Replacements in a nanobody against a HicB family antitoxin

The target is a type II toxin-antitoxin system HicB family antitoxin from Vagococcus.

Target sequence: MKKIYPAVFSEEEAGGYYIQFPDLEGNGTQGDTLEEGLDFASDYLGIVLSDLVEHNESLPKPSNIKDISVKDDEFVTLIEVDLSEYIQDNRLSRTNTNIPVWLKTRAEKQGINFSKLLTEALMNKLEV

Starting nanobody, numbered sequentially along the chain: QVQLQESGGGLVQAGGSLRLSCKASGIVEGIHIMTWYRQAPGKERELVALISRSQKSRTVDSVKGRFTISRDNVQNTVYLEMNNLKPEDTAVYYCNAFDRDESEEYWGQGTQVTVSS

The predicted pose of the binder on its target:
């Protein structure tokens, strides 16, 4: 369950970075080095997005990186997080469904994983 | 429509401990992230720790292992347990809350923490 959002890194005079996500409201986060900043940005993204999912809210749409303006002391980069690592109740549950026999037969012959496909379709439909 | 009240600051000797509290009141249903910041004299305000409604948290590396953030969603209160305090921890500590539903950010008045050598 990979999510990608742009983040703006602002260089601080004392060293380090202040990091803000245009699509996530709030003060953002910071790091003392580029490496720490990237790690904290990914962790912050996971914390914020998982909170939305777990409270039945939609995720904001990521901005297009080309639409983000930066100052001379700033740069923009894409931050990736695996949201499944942050979801508290990620347990699997059984559900029963009916689909046309011809479709089930073709899908099984191709080795399609029904649980994975259904999970992906539901996440897309719920905008998560 | 959200008010934040910090408490628990004070004077403590190096190696000591304090527990800060920040109680949120008003229309608090939209508060997703609560954050502790600090500002030492003559310095920029810096992030210390944050916590979500789902109890997921991050503490900055400079205080990791000494400071712990926690949150009581029933009391709408966030805590900062500060252990093994050092003179460089001397600052005004501010509570911050972000309300996503209103797109509003709220700050407390701050509580002074002073660590003597």
């Amino acid at each position: 369950m990979k999510k990608i959002y742009p983040a703006v890194f602002s260089e601080e005079e004392a060293g380090g970075y202040y990091i803000q996500f245009p699509d996530l409201e709030g003060n953002g986060t910071q790091g003392d080095t580029l490496e720490e900043g990237l790690d904290f940005a990914s962790d912050y993204l996971g914390i914020v997005l998982s909170d939305l999912v777990e409270h039945n809210e939609s995720l904001p749409k990521p901005s297009n990186i080309k639409d983000i303006s930066v100052k001379d002391d700033e740069f923009v980069t894409l931050i990736e997080v695996d949201l499944s690592e942050y979801i508290q109740d990620n347990r699997l549950s059984r559900t029963n469904t009916n689909i046309p026999v011809w479709l089930k037969t073709r899908a099984e012959k191709q080795g399609i994983n029904f649980s994975k496909l259904l999970t992906e379709a539901l996440m897309n439909k719920l905008e998560v | 429509q959200v008010q934040l009240q910090e408490s628990g600051g004070g004077l403590v000797q190096a190696g000591g401990s304090l527990r800060l509290s920040c109680k949120a009141s008003g229309i608090v249903e939209g508060i997703h992230i609560m954050t502790w910041y600090r500002q030492a004299p003559g310095k920029e305000r810096e992030l210390v720790a944050l916590i979500s409604r789902s109890q997921k948290s991050r503490t900055v590396d400079s205080v990791k292992g000494r400071f712990t953030i926690s949150r009581d969603n029933v009391q709408n209160t966030v805590y900062l347990e500060m252990n093994n305090l050092k003179p460089e921890d001397t600052a005004v500590y501010y509570c911050n809350a972000f309300d996503r539903d209103e797109s509003e950010e709220y700050w407390g008045q701050g509580t002074q923490v002073t660590v003597s050598s």

Every structure and every statement about binding here comes from computation, and none has been measured.

Trial 1. S54N/R58F changes CDR2, where S54 hydrogen-bonds to the target's D51, E54 and Q88, and R58 forms salt bridges with its D39 and D43 while resting against F40. Predicted affinity falls sharply, and the starting design remains the running best. The variant has no reliable placement on the target. Phenylalanine cannot pair with acids, and asparagine may crowd the serine's site, but either replacement could be responsible.

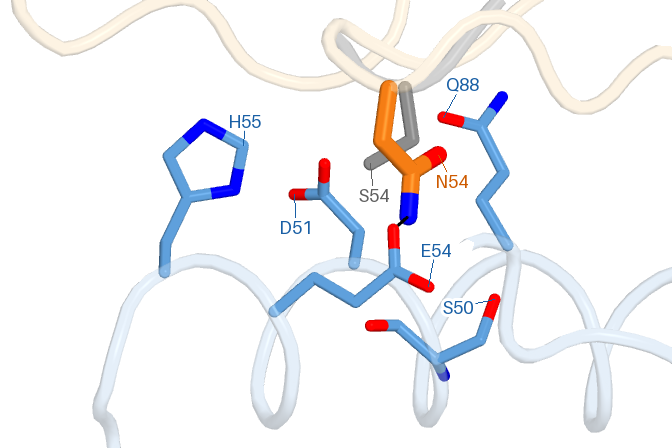
S54N near the target's D51, E54 and Q88, with the old side chain gray, the new one orange and target residues blue. The close-ups each come from a single predicted structure, whose polar contacts are dashed; a bond that most other predictions lack is treated as absent in the text.

Trial 2. F98I replaces a CDR3 ring that lies against the target's loop at E25 and G26. This is predicted to be very harmful, and no convincing complex emerges. Glycine leaves its backbone exposed, and a flat ring probably covers that surface better than a branched side chain can.

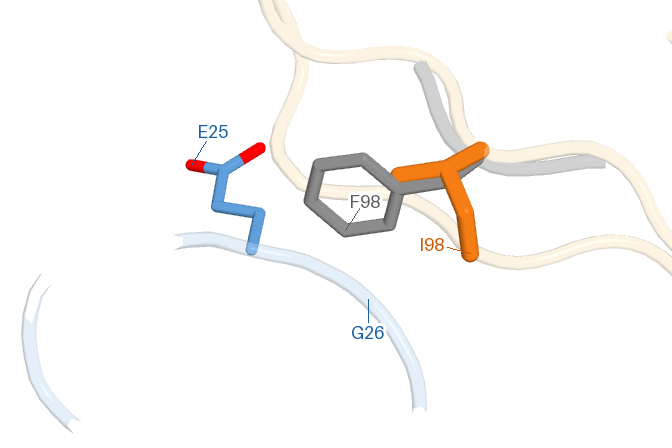
F98I beside the target's E25 and G26.

Trial 3. K56E/R100K alters two basic residues. In CDR2, K56 lies along the target's I47 and Y86, pairs with E54 and hydrogen-bonds to the Y86 backbone; in CDR3, R100 touches the target's L52 and pairs with E57. The variant is expected to be a far weaker binder, with an uncertain position. Glutamate facing the target's E54 would turn attraction into repulsion, although the milder R100K may also contribute.

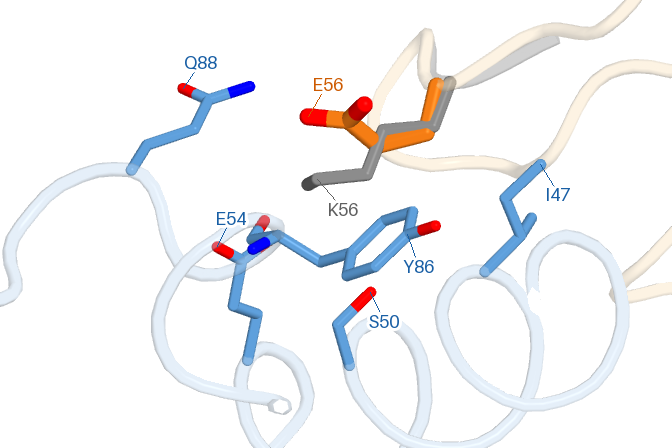
K56E with the target's I47, E54 and Y86.

Trial 4. L50M/S54F changes the CDR2 leucine nestled against the target's F40, Y44 and I47, along with the serine bonded to D51, E54 and Q88. Predicted binding is greatly reduced, and the nanobody finds no clear docking position. A bulky ring with no hydroxyl seems poorly suited to the serine's polar site, but the methionine's effect cannot be separated out.

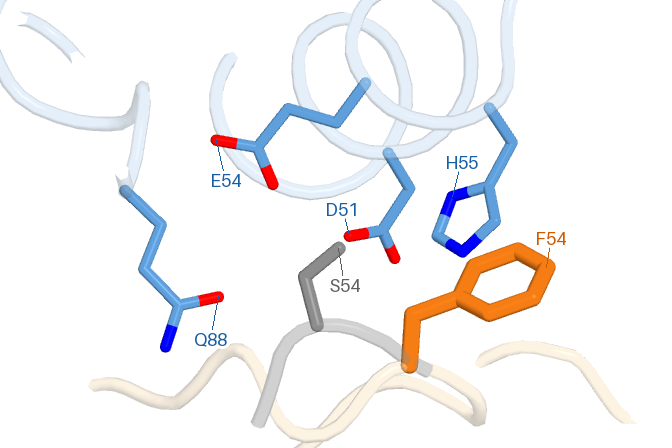
S54F among the target's D51, E54, H55 and Q88.

Trial 5. F98Q again replaces the ring over the target's E25 and G26. The change is computed to be strongly unfavorable and yields no trustworthy structure. Since a polar side chain and a greasy one both fare badly here, the aromatic shape itself probably matters.

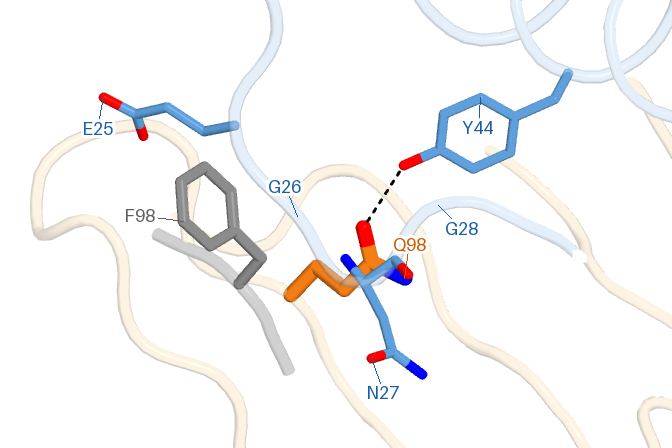
F98Q next to the target's E25, G26 and N27.

Trial 6. S52I/S103I replaces a CDR2 serine that only grazes the target's I47 and D51, and a CDR3 serine that hydrogen-bonds to its E25. Predicted affinity falls steeply, leaving the binding geometry unresolved. Isoleucine cannot make the side-chain hydrogen bond at 103 and may be too large at 52, where little contact need not mean spare room.

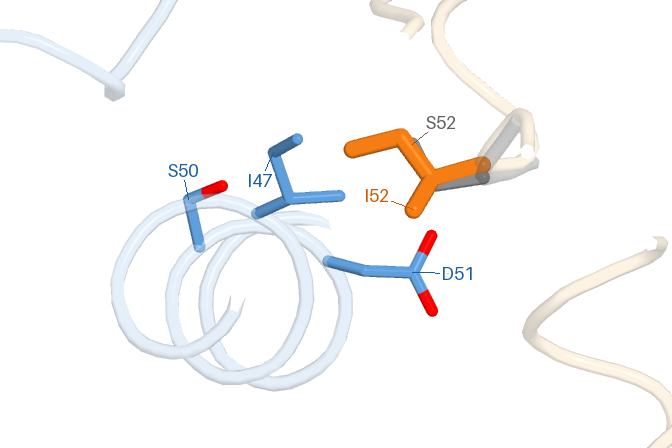
S52I, overlaid on the earlier design's pose, with the target's I47, S50 and D51.

Trial 7. R53Q acts on a CDR2 arginine that forms salt bridges with the target's D51 and E57 and leans on H55. The variant is expected to be a weaker binder. Glutamine keeps the H55 contact but gives up the charge pairing, the likely cause. Elsewhere, the nanobody's L47 loses touch with the target's F40, and its R58 with D39.

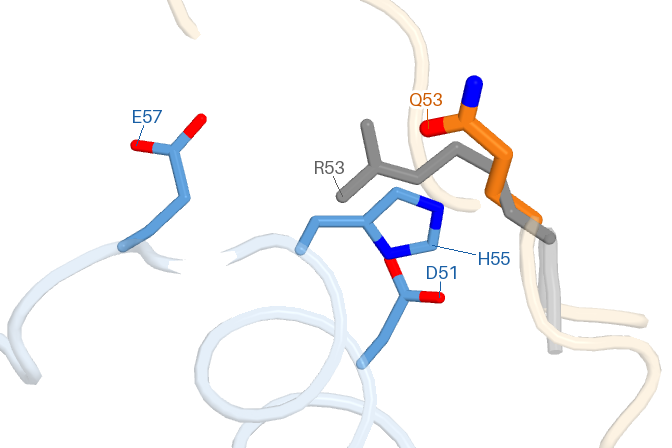
R53Q facing the target's D51, H55 and E57.

Trial 8. L50I/E105D changes the leucine against the target's F40, Y44 and I47, and a CDR3 glutamate that hydrogen-bonds to its N27. Predicted binding is essentially unchanged, so the starting design stays the running best. I50 reaches only Y44, while D105 keeps the bond to N27. These conservative replacements seem tolerated, though opposing effects could be canceling.

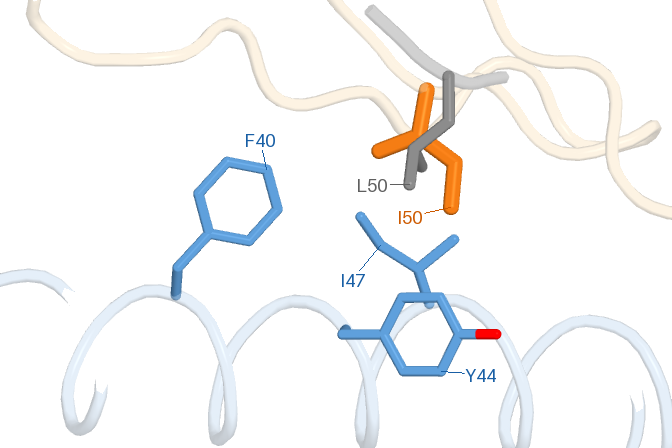
L50I with the target's F40, Y44 and I47.

Trial 9. E105N alone replaces the glutamate bonded to the target's N27. Predicted affinity rises, and this variant becomes the running best. Asparagine keeps the same hydrogen bond, so that contact does not explain the gain. A plausible reason is that a neutral amide does the job without bringing negative charge toward an acidic target.

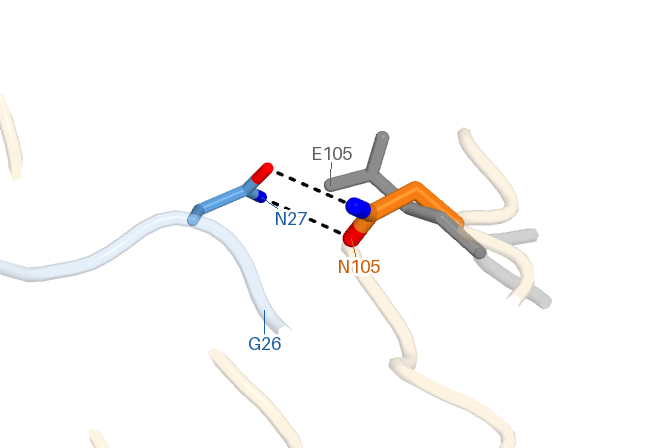
E105N beside the target's G26 and N27.

Trial 10. R53S, made with N105 in place, shortens the arginine that lies against the target's D51 and H55 and pairs with D51 and E57. The replacement is predicted to be harmful. Serine hydrogen-bonds to D51 and H55, and the nanobody's H32 and Y37 gain contacts with the target's H55 and N27, respectively. As with glutamine, neutral contacts apparently cannot make up for the salt bridges.

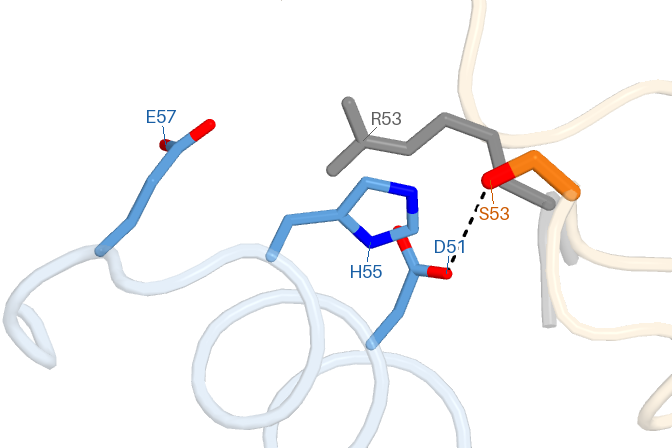
R53S near the target's D51, H55 and E57.

Trial 11. H32K/F98W changes a CDR1 histidine that touches the target's V48 and hydrogen-bonds to D51, together with the ring over E25 and G26. Predicted binding is improved, and both replacements join N105 in the running best. K32 lies against the target's E25 and L52 and forms salt bridges with E25 and E57, while W98 still covers E25 and G26. The nanobody's R100 now touches E25, though its S103 loses the bond there and its V60 leaves the target's F40. The added charge and the broader ring could each help, and neither is tested alone.

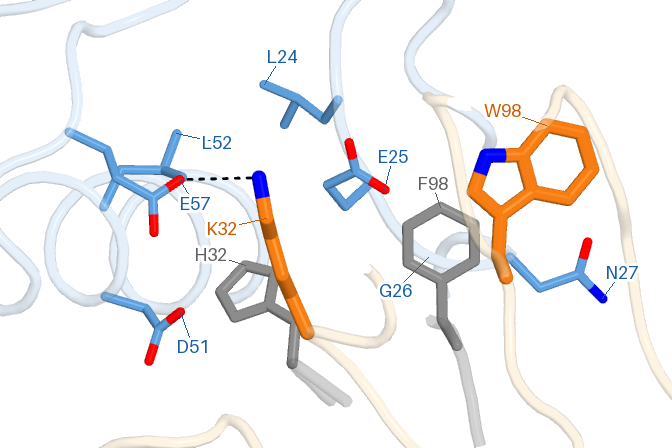
H32K/F98W with the target's E25, G26, L52 and E57.

Trial 12. S52L enlarges the serine that now rests against the target's D51. The result is expected to be a much weaker binder. Leucine touches I47 as well as D51, and the nanobody's K56 gains a hydrogen bond to the target's S50. However, the nanobody's K32 and I33 lose contact with the target's L52 and V48, and its R53 loses a backbone hydrogen bond to D51. The extra bulk probably props the neighboring loops away from the helix.

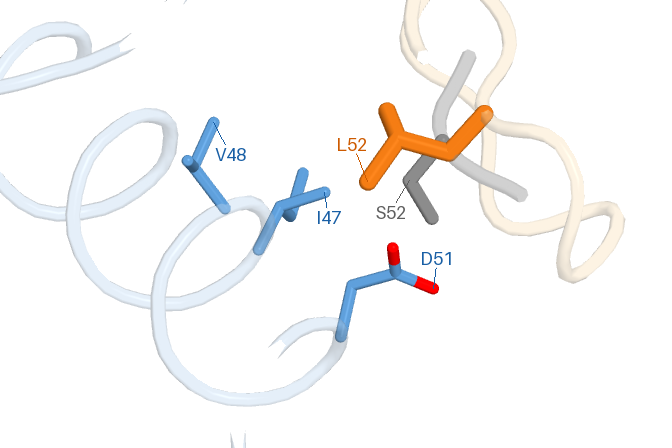
S52L against the target's I47, V48 and D51.

Trial 13. K32H/N105D changes the lysine paired with the target's E25 and E57, and the asparagine bonded to N27. The combination is computed to be unfavorable. H32 only skims the target's D51, L52 and E57, while D105 keeps its hydrogen bond. The nanobody's I33 leaves the target's V48, and its V60 returns to F40. Both replacements make the nanobody more negative, which may explain the decline, but their shares are unknown.

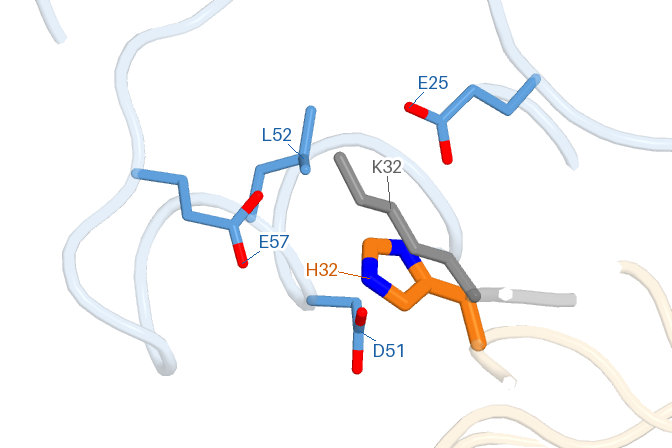
K32H with the target's E25, D51, L52 and E57.

Trial 14. K32W/R58Y puts aromatic rings in place of the lysine paired with the target's E25 and E57 and the arginine that touches F40 and pairs with D43. Predicted affinity falls a long way, and no dependable arrangement of the two proteins is found. Rings can pack against a surface but cannot form salt bridges, so lost charge is a likely cause, perhaps compounded by bulk.

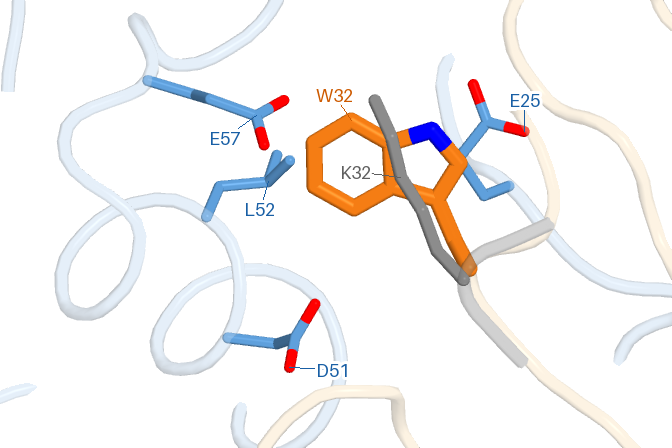
K32W, overlaid on the earlier design's pose, near the target's E25, L52 and E57.

Trial 15. S52H/W98L changes the serine against the target's D51 and the tryptophan over E25 and G26. The pair is predicted to be severely harmful, with no credible bound structure. Each replacement echoes an earlier loss, since one adds bulk at 52 and the other removes the ring at 98. Either might be enough.

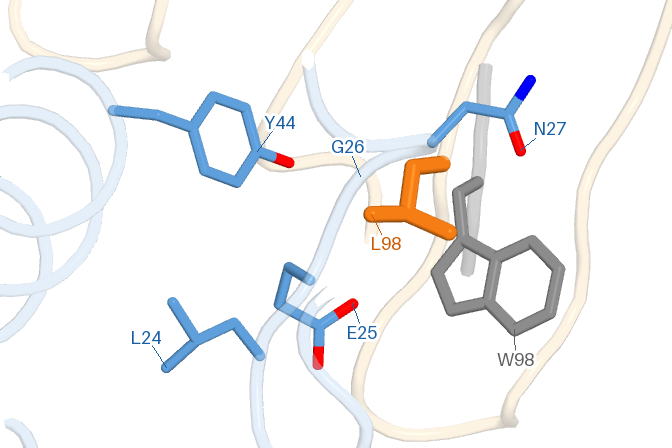
W98L, overlaid on the earlier design's pose, beside the target's E25 and G26.

Trial 16. R53T/K56V replaces the arginine paired with the target's D51 and E57, and the lysine that runs along I47 and Y86 and pairs with E54. Predicted binding is drastically reduced, and the nanobody's placement becomes doubtful. Short, neutral side chains presumably lack both the reach and the charge to engage these acids.

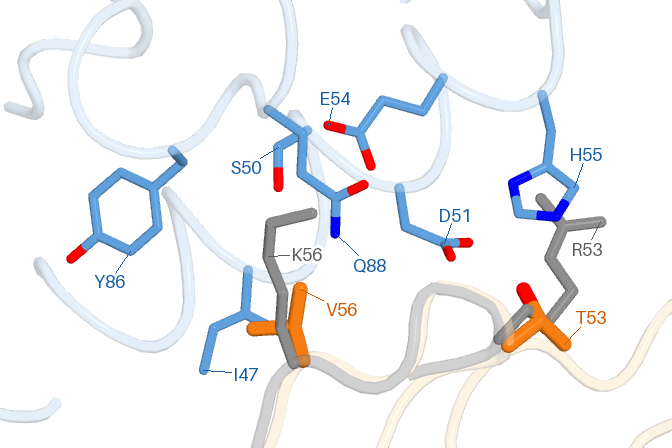
R53T/K56V, overlaid on the earlier design's pose, with the target's I47, D51, E54 and Y86.

Trial 17. S54K/D101Y changes the serine hydrogen-bonded to the target's D51 and E54, and a CDR3 aspartate lying close to the like charge of its E25. This is computed to be highly unfavorable, and no well-defined complex results. The charge changes look attractive on paper, but lysine may not fit the serine's site, as suspected for asparagine and phenylalanine. Tyrosine at 101 could also be at fault.

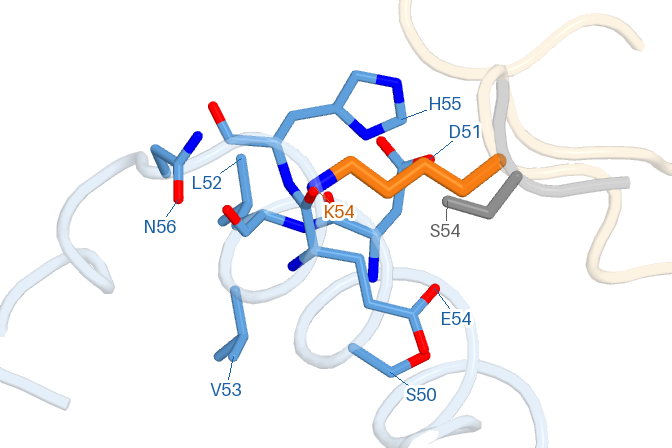
S54K, overlaid on the earlier design's pose, among the target's D51, E54 and H55.

Trial 18. S52P/K56G replaces the serine against the target's D51 and the lysine contacting I47, E54 and Y86. The variant is expected to be a far weaker binder, and its position on the target is unclear. Glycine removes the lysine's packing and charge, while proline restricts the backbone, so together they may also distort CDR2.

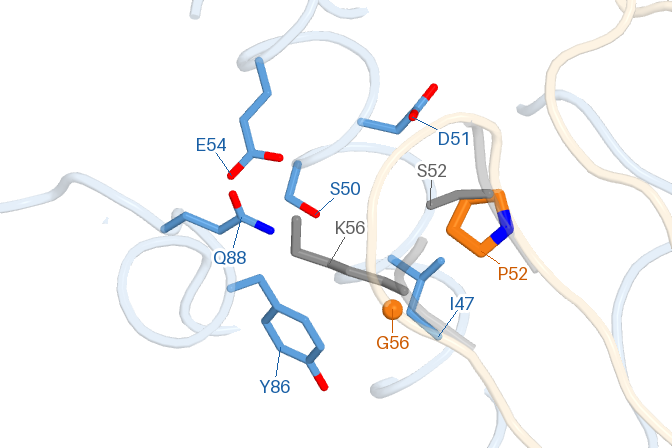
S52P/K56G, overlaid on the earlier design's pose, with the target's I47, D51, E54 and Y86.

The overall best is the design from trial 11, which carries H32K/F98W/E105N. It is expected to be a much stronger binder than the starting nanobody, although its modelled interface is only moderately certain.

Final sequence: QVQLQESGGGLVQAGGSLRLSCKASGIVEGIKIMTWYRQAPGKERELVALISRSQKSRTVDSVKGRFTISRDNVQNTVYLEMNNLKPEDTAVYYCNAWDRDESENYWGQGTQVTVSS

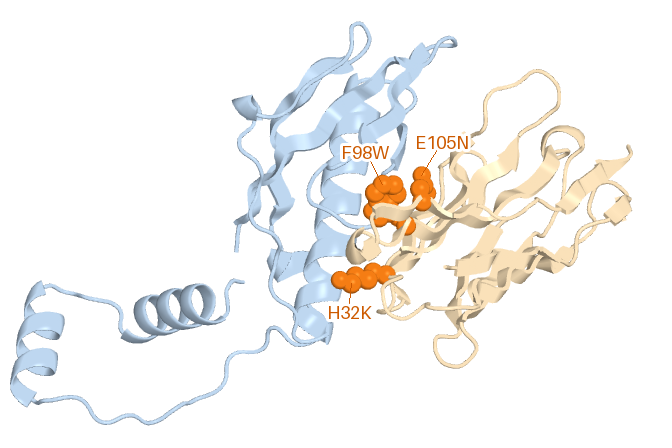
The whole final complex, with the target pale blue, the nanobody pale orange and side chains that differ from the start as orange spheres.

Against this acidic target, the predictions favor long, positively charged side chains in particular places. The nanobody's R53 pairs with the target's D51 and E57, its K32 with E25 and E57, its K56 with E54, and its R58 with D43. The evidence is clearest for R53, since the others change only in combinations.

They also favor an aromatic ring at nanobody position 98, over the target's E25 and G26, and neutral asparagine at 105, bonded to its N27. Small serines suit positions 52 and 54, close against the target's helix at D51. Hydrophobic packing comes from the nanobody's I33, L47 and L50, against the target's V48, T29 and Y44, respectively; of these only position 50 is varied, and isoleucine appears tolerable there.

The changes to avoid, on these predictions, are removing the paired positive charges, giving up the ring at 98 and adding bulk at 52. Larger residues at 54 and an acid at 56 are also suspect, though each is seen only alongside another replacement.